The target is a Uma2 family endonuclease from Emticicia, possibly just one domain of it. The binder is a nanobody, numbered sequentially along its chain.

Target sequence: MVLETTKKTAKNKIPEEFIYEVMDGEPVYYKGYKEAVKKQLNAEEIMGSSSLQSELVNFILEIIHIFYDKKKYRIHTNESGLKLGYKDTLAGDILVYDKQVLTPDKITTKYSDVPPKYIIEVDTNADLSETSFMEYLTRKTGKLFEFGVEKVFWVVTATQQVIVTSPNEDWLIKDWNKDVELFDGININIGKYLEEEGIKL

Starting nanobody: QVQLQESGGGLVQAGGSLRLSCAASGSISSDDRVTWYRQAPGKQREWVATMSHKGYKLYASSVEGRFTLSRDNAKNTVYLQMNSLKPEDTAVYYCNLLDDGVRYWGQGTQVTVSS

Backbone model:
Amino acid sequence: MVLETTKKTAKNKIPEEFIYEVMDGEPVYYKGYKEAVKKQLNAEEIMGSSSLQSELVNFILEIIHIFYDKKKYRIHTNESGLKLGYKDTLAGDILVYDKQVLTPDKITTKYSDVPPKYIIEVDTNADLSETSFMEYLTRKTGKLFEFGVEKVFWVVTATQQVIVTSPNEDWLIKDWNKDVELFDGININIGKYLEEEGIKL
Amino acid sequence: QVQLQESGGGLVQAGGSLRLSCAASGSISSDDRVTWYRQAPGKQREWVATMSHKGYKLYASSVEGRFTLSRDNAKNTVYLQMNSLKPEDTAVYYCNLLDDGVRYWGQGTQVTVSS
């Protein structure tokens, strides 16, 4: 028996269950996939968000749900999939749709093929061992804008920042201790939330 | 067809108080949101506070503890009580009503805080 069942992480030999996204026809794998393949773990054993990612997603969702206009918007979460085109399949943490764009007949058992109006991302589950975070973020954000998304917010836990992006505008980088408006007067302040909850990083 | 009228602005010394009013004329649903913004000369409009239809309140960090939202449904009026005013609070204050998917703006009220 070949005791070393580990193979070099060539993309052709990585099980499809480790695919997180597809960009330009190429797979983007889940963070931790190389070690999982070496240890013969399945994707379920490495999937999931950090407790901080989960806390922040829930906080942001709660603020949105308290204040958003239910007649105007539809909110999706749970690593919601987007089919941007034949070669591009992306995921998002919090997707805010215009109800006039994401009509009931567009809600199916398949990935959404219409753009959210806004997206809020808390870190990424993508493997970044062969790319920088900013390169990945820039590439994904560009594709989302081409799809028709109007704003993408990136919450970056490592730097404690929120990056606010809009097409054809300069990107804004704010400390997460500042108020950040998402839409319609709905603001988040991550640092204030963490302090109020006694969560120390 | 809703019209908004802000009032209550004026000149006040630092440490003083003002109460702004945002009065709506016309029919308003029970599912409205009122947001206060402010804009100082040469600056971008800044979010101040938001009140949901259920009375949940959200304040900008720069004003929390000093400003308080309240509502009188009989008068269709939202109030912004501004205490411990600072020169940095000098701005034109605008109320914004989001009602049934439609957004309404007032013309603004000037608040000037002298040092």
């Amino acid at each position: 028996m070949v005791l070393e069942t580990t193979k070099k992480t060539a993309k052709n030999k990585i099980p499809e269950e480790f695919i997180y996204e597809v960009m330009d026809g190429e797979p983007v794998y889940y963070k931790g996939y190389k070690e999982a393949v070496k240890k013969q773990l399945n994707a379920e054993e490495i999937m999931g968000s950090s407790s901080l990612q989960s806390e922040l997603v829930n906080f942001i969702l709660e603020i949105i749900h308290i204040f958003y206009d239910k007649k105007k918007y539809r909110i999706h979460t749970n690593e919601s999939g987007l089919k941007l085109g034949y070669k591009d399949t992306l995921a998002g943490d919090i997707l805010v749709y215009d109800k006039q764009v994401l009509t009931p007949d567009k809600i199916t058992t398949k990935y959404s093929d219409v753009p959210p109006k806004y997206i809020i991302e808390v870190d990424t589950n993508a493997d970044l061992s062969e790319t920088s975070f900013m390169e990945y973020l820039t590439r994904k954000t560009g594709k989302l804008f081409e799809f028709g998304v109007e704003k993408v917010f990136w919450v970056v836990t490592a730097t404690q920042q929120v990056i606010v992006t809009s097409p054809n505008e300069d990107w804004l980088i704010k400390d997460w201790n500042k108020d950040v408006e998402l839409f319609d007067g709905i603001n988040i302040n991550i640092g204030k939330y963490l302090e109020e909850e006694g969560i120390k990083l | 067809q809703v019209q908004l009228q802000e009032s209550g602005g004026g000149l006040v010394q630092a440490g003083g108080s003002l109460r702004l009013s945002c009065a709506a004329s016309g029919s308003i649903s029970s599912d409205d949101r009122v947001t206060w913004y402010r804009q100082a000369p040469g600056k971008q409009r800044e979010w101040v506070a938001t009140m949901s239809h259920k009375g949940y309140k959200l304040y900008a960090s720069s004003v929390e503890g000093r400003f308080t939202l309240s509502r009188d449904n009989a008068k269709n009026t939202v109030y912004l009580q501004m205490n411990s005013l600072k020169p940095e609070d000098t701005a034109v204050y605008y109320c914004n009503l989001l009602d049934d998917g439609v957004r309404y703006w007032g013309q603004g009220t000037q608040v000037t805080v002298s040092s």

The site spans two stretches of the target. One runs from helical I63, I66 and F67 into a charged loop containing D69, K71 and K72. The other includes D179, E181, D184, G185, I186, N187 and K192.

All structures and effects on binding here are computed, and none has been tested experimentally. Each candidate adds swaps to the parent, the best design so far, and is compared with it.

## Positions 31, 52 and 100

What does D31W+S52M+D100Q do to the starting design?

It comes out far behind in the prediction, with no reliable pose. In the parent, S52 lies against target F67 and D100 forms a salt bridge with target K71. Lost charge pairing or added bulk could be responsible.

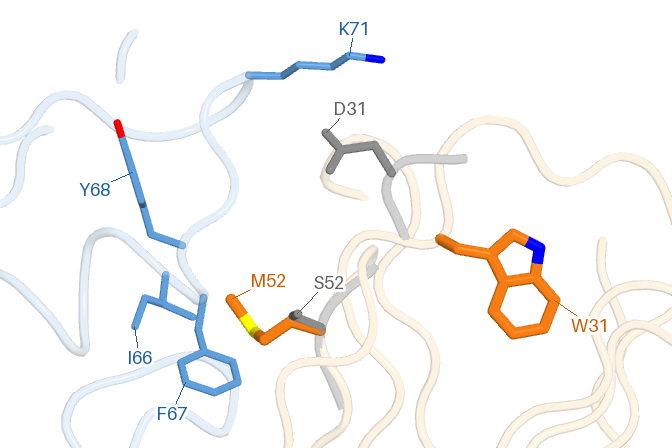
S52M and D31W are overlaid on the parent's pose near target I66, F67, Y68 and K71, with old side chains gray, new ones orange and target residues blue. Dashes in these pictures mark polar contacts in a single prediction; only those that persist from model to model count as bonds in the text.

## Positions 33, 56 and 58

How does R33I+Y56D+L58M fare?

This candidate comes out ahead in the prediction and becomes the parent. I33 gives up arginine's hydrogen bonds to the backbone of target F67 and Y68. D56 still rests on target I66 and F67, and flexible M58 keeps leucine's contacts with F67 and N187. Binder D31 gains a salt bridge with target K71, which may help, though no single swap can be credited.

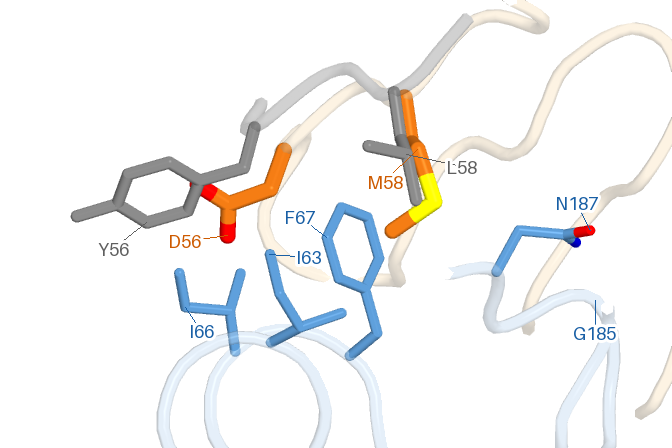
L58M and Y56D appear with target I63, I66, F67, G185 and N187.

## Positions 31 and 103

What follows from D31N+R103M?

The prediction puts it ahead, so both swaps stay. The neutral replacements give up salt bridges, from position 31 to target K71 and from 103 to target D184, leaving only light contact. Binder M58 now also reaches target I186. Exposed salt bridges often contribute little because water competes for the charges, which may explain why these are dispensable.

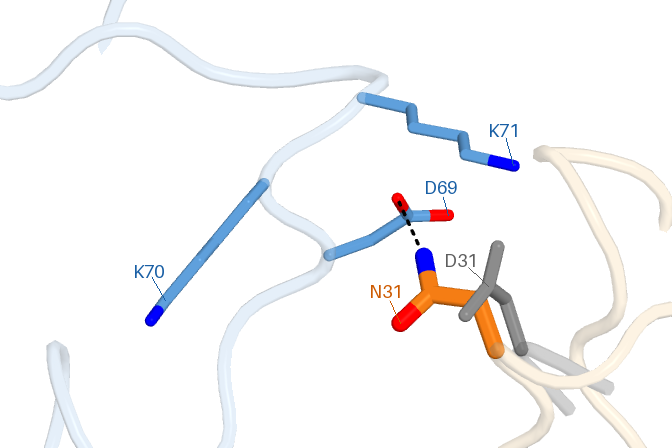
D31N is shown beside target D69, K70 and K71.

## Positions 56 and 58

Where does D56L+M58L land?

Far behind the parent in the prediction. L56 covers target I66 and F67 as aspartate did, but L58 touches only F67, losing methionine's contacts with I186 and N187. Branched leucine may span this surface less well, although the swap at 56 could also contribute.

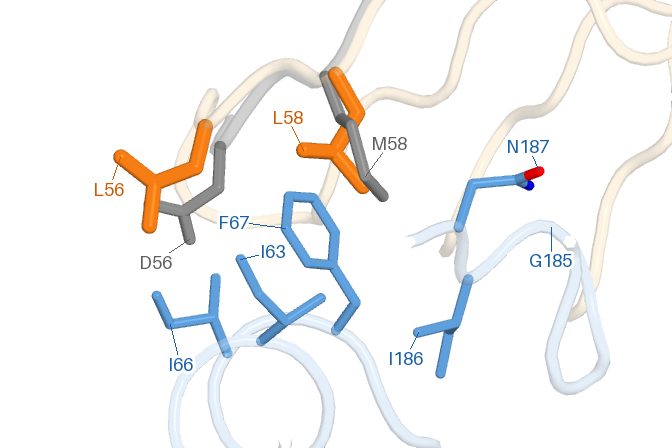
M58L and D56L sit among target I63, I66, F67, G185, I186 and N187.

## Positions 32 and 100

What happens with D32G+D100G?

It moves ahead in the prediction and is the new parent. Binder D100 had come to lie near target D69, and glycine plausibly relieves the repulsion between these acids. Position 32 has no lasting target contact before or after, while binder T35 gains packing against target G185.

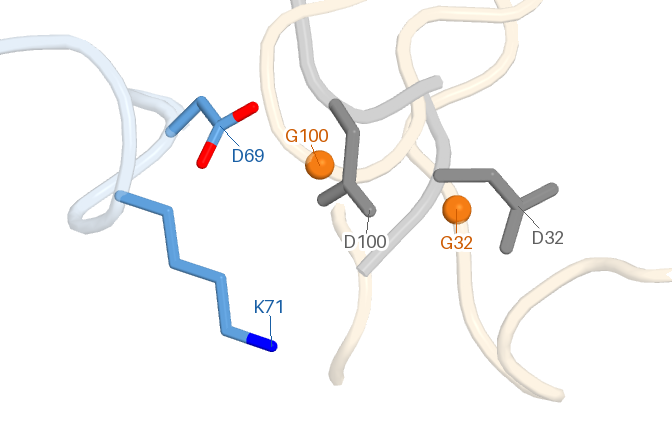
D100G and D32G are drawn with target D69 and K71.

## Positions 59 and 101

How does Y59Q+G101W compare?

It comes out about level in the prediction, so the parent stays. Position 59 remains out of steady contact. W101 trades glycine's backbone hydrogen bond to target D69 for packing on target K72, Y73, D98 and K117. The pose shifts and binder T35 and Y37 lose hold of target G185, so gains and losses may cancel.

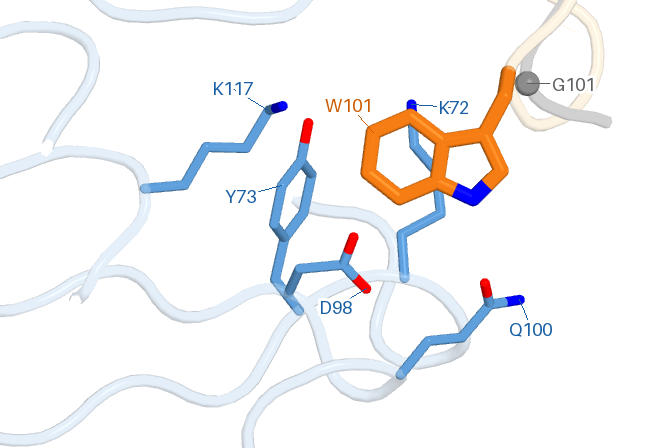
G101W is shown near target K72, Y73, D98, Q100 and K117, with the parent laid onto the new pose.

## Positions 50, 99 and 100

What comes of T50K+D99F+G100D?

The candidate falls far behind in the prediction and has no dependable pose. Binder T50 normally packs between target F67 and G185, hydrogen bonding to the latter's backbone, where a long, charged lysine may not fit. Aspartate at 100 could also revive the repulsion with target D69.

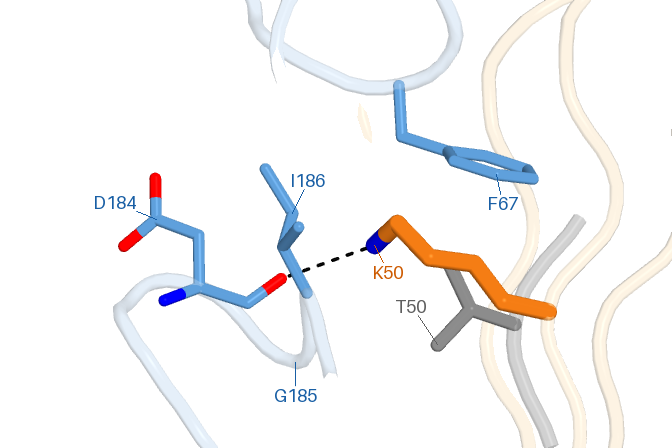
T50K appears with target F67, D184, G185 and I186.

## Positions 58 and 98

What is the effect of M58S+L98Y?

Predicted binding drops far behind the parent's, and the pose is uncertain. Serine is probably too short to replace methionine across target F67, I186 and N187. Tyrosine may crowd the space where binder L98 meets target D69 and D184.

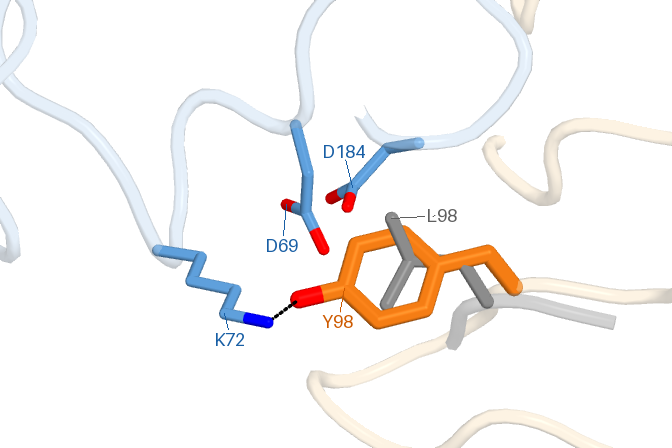
L98Y is drawn near target D69, K72 and D184.

## Positions 50 and 99

How does T50N+D99H perform?

It ends up far behind in the prediction. N50 keeps the contact with target F67 and the hydrogen bond to G185, but no longer packs on G185, which binder W47 now does. H99 loses a faint contact with target D69. These small differences do not explain so large a drop.

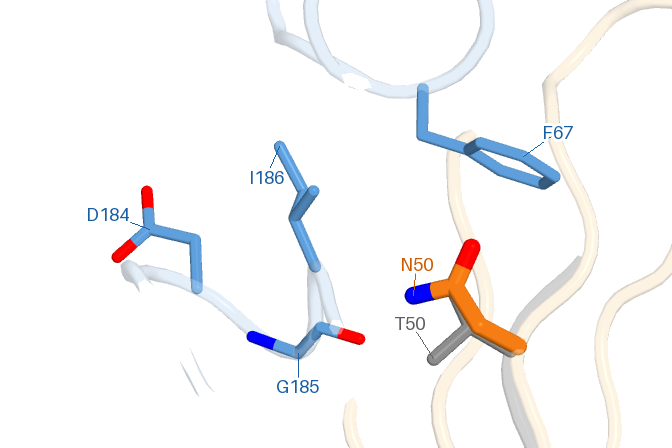
T50N is shown with target F67, D184, G185 and I186.

## Positions 35 and 98

What does T35Y+L98Y bring?

The prediction leaves it far behind, without a trustworthy pose. Binder T35 lies on target G185, and L98 on neighboring D184. Glycine has no side chain and invites a close approach, which these large rings could obstruct.

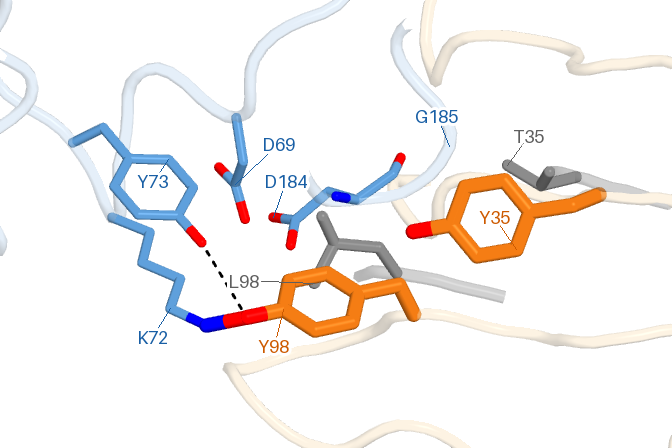
L98Y and T35Y appear beside target D69, K72, Y73, D184 and G185.

## Positions 52 and 99

Where does S52A+D99T leave the design?

Far behind in the prediction, with no settled pose. Alanine removes the hydroxyl from binder S52, which sits against target I66 and F67, while D99 only grazes target D69. The parent's contacts offer no clear reason for the loss.

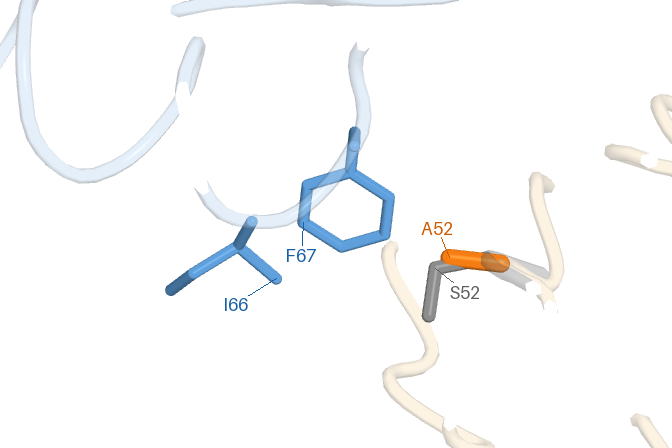
S52A is overlaid on the parent's pose beside target I66 and F67.

## Positions 52 and 59

What about S52V+Y59R?

This pair comes out far behind in the prediction, and its placement is unreliable. Binder Y59 has no steady target contact, so suspicion falls on position 52. Valine is more hydrophobic, but serine's size and polarity together may be what suits the spot by target I66 and F67.

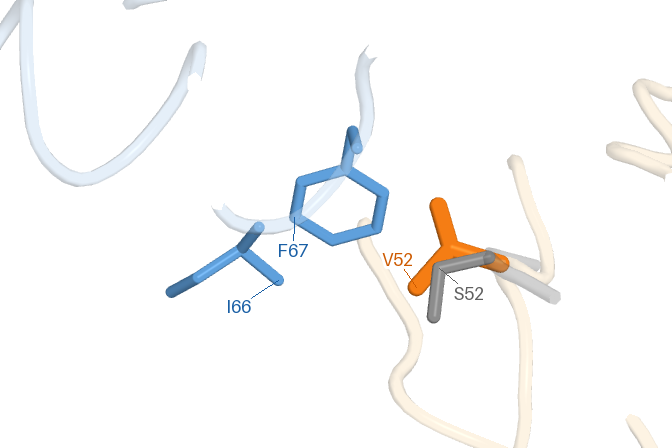
S52V is laid onto the parent's pose next to target I66 and F67.

## Positions 52 and 58

How does S52L+M58Q turn out?

It trails far behind in the prediction, with no convincing pose. Leucine again replaces the small, polar serine, and glutamine puts a polar amide where methionine meets target F67 and I186. Either could disturb the packing around F67.

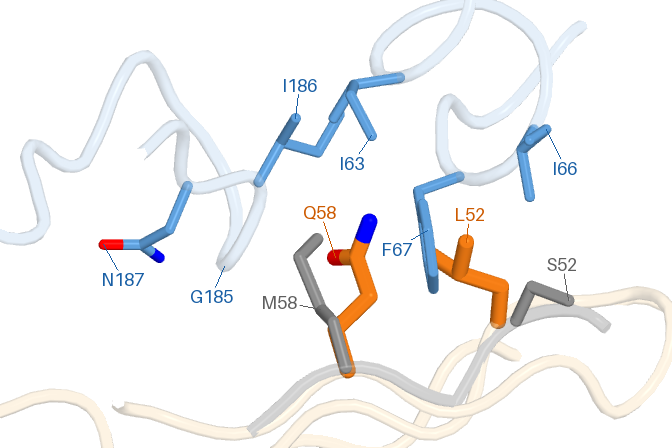
M58Q and S52L are overlaid on the parent's pose with target I63, I66, F67, G185, I186 and N187.

## Positions 59 and 101

What changes with Y59F+G101P?

The candidate comes out behind in the prediction. F59 only brushes target K192. Proline, which stiffens the loop and lacks a backbone NH, loses glycine's hydrogen bond to target D69. Binder Y37, L98 and M103 also lose contacts with target G185, D69 and D184 respectively, suggesting a wider disturbance.

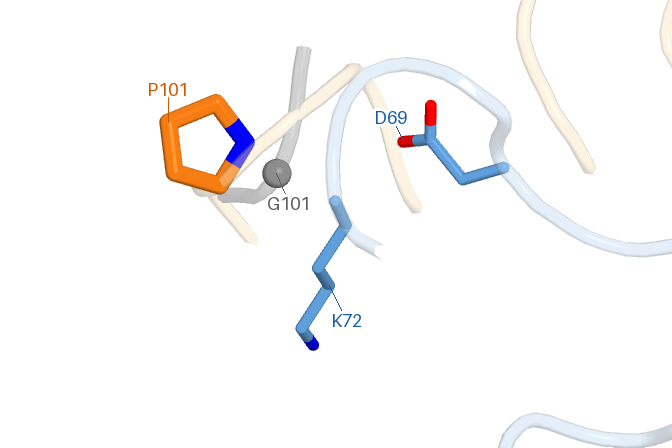
G101P is drawn with target D69 and K72.

## Positions 59 and 99

What results from Y59L+D99E?

The prediction has it roughly even with the parent, which is kept. Neither new side chain holds a steady target contact, and only D99's glancing touch on target D69 disappears, consistent with both positions being peripheral.

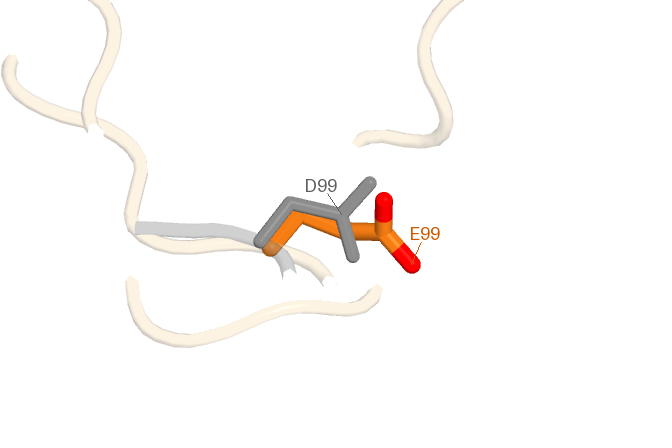
D99E is shown with no target residue close enough to draw.

## Positions 35 and 101

How does T35I+G101F measure up?

It falls behind in the prediction. I35 adds target D184 to its G185 contact, and F101 exchanges the hydrogen bond to target D69 for packing on target K72 and Q100. However, binder Y37 loses its bond to target G185, T50 leaves target F67, and L98 leaves target D69. Those central contacts seem worth more than the new ones.

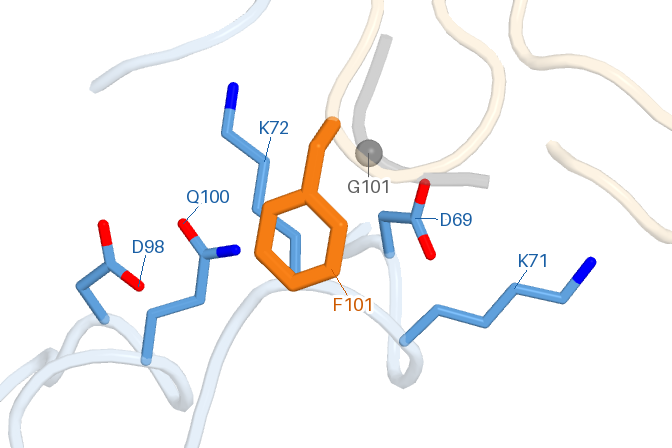
G101F appears with target D69, K71, K72, D98 and Q100.

## Positions 33 and 98

What does I33P+L98A do?

It comes out ahead in the prediction, and both swaps are kept. P33 only skims target F67 and D184, while A98 still packs on D184. Both give up packing on target D69, binder G101 loses its bond to D69, and binder S29 gains a backbone hydrogen bond to target K71. Less hydrophobic bulk against an acid may help, as may a stiffer CDR1.

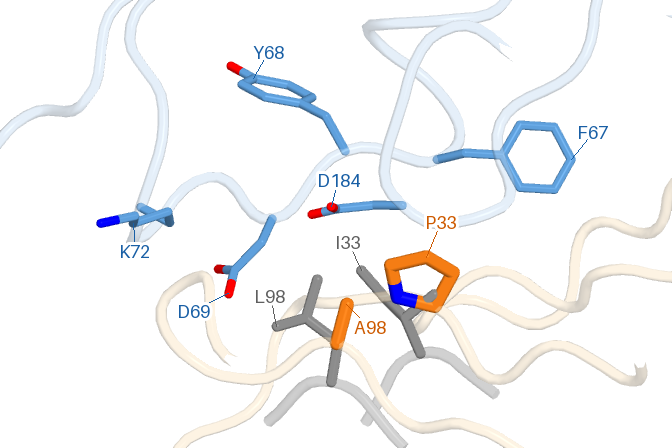
L98A and I33P are shown with target F67, Y68, D69, K72 and D184.

## What the target wants

The best design carries D31N+D32G+R33P+Y56D+L58M+L98A+D100G+R103M. It comes out far ahead of the start in the prediction, with a confidently modeled interface.

Final nanobody: QVQLQESGGGLVQAGGSLRLSCAASGSISSNGPVTWYRQAPGKQREWVATMSHKGDKMYASSVEGRFTLSRDNAKNTVYLQMNSLKPEDTAVYYCNLADGGVMYWGQGTQVTVSS

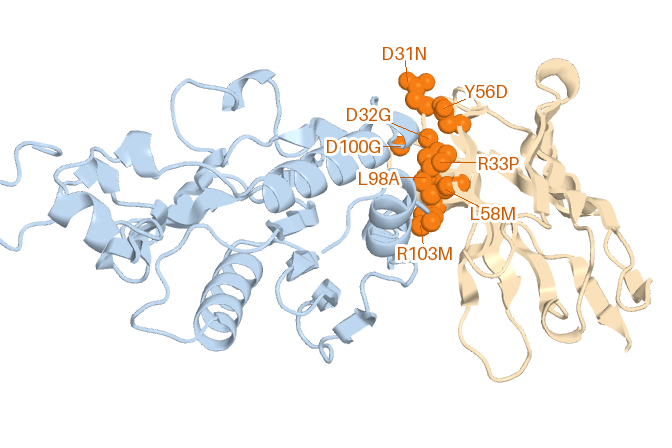
The whole final complex shows the target in pale blue, the binder in pale orange and side chains that differ from the start as orange spheres.

The predictions favor a close fit around target F67 and G185. Binder T50, S52, D56 and M58 surround F67, with small hydroxyl side chains preferred at 50 and 52, and a long, flexible hydrophobic one at 58 that also reaches target I186 and N187. Binder T35 packs on G185, while aromatic Y37 and W47 join T50 in hydrogen bonding to its backbone. Among framework contacts never swapped, Y37 also bonds to target E181, S61 to D179 and N189, and E64 pairs with K192.

Near target D69, K71 and D184, the predictions favor neutral, mostly small binder residues: N31, P33, A98, G100 and M103. They argue against an acid at 100, added bulk at 35 or 98, and replacing T50, S52 or M58, while large rings at 101 bring no net gain. Because every candidate combines swaps, these preferences for individual positions remain inferences.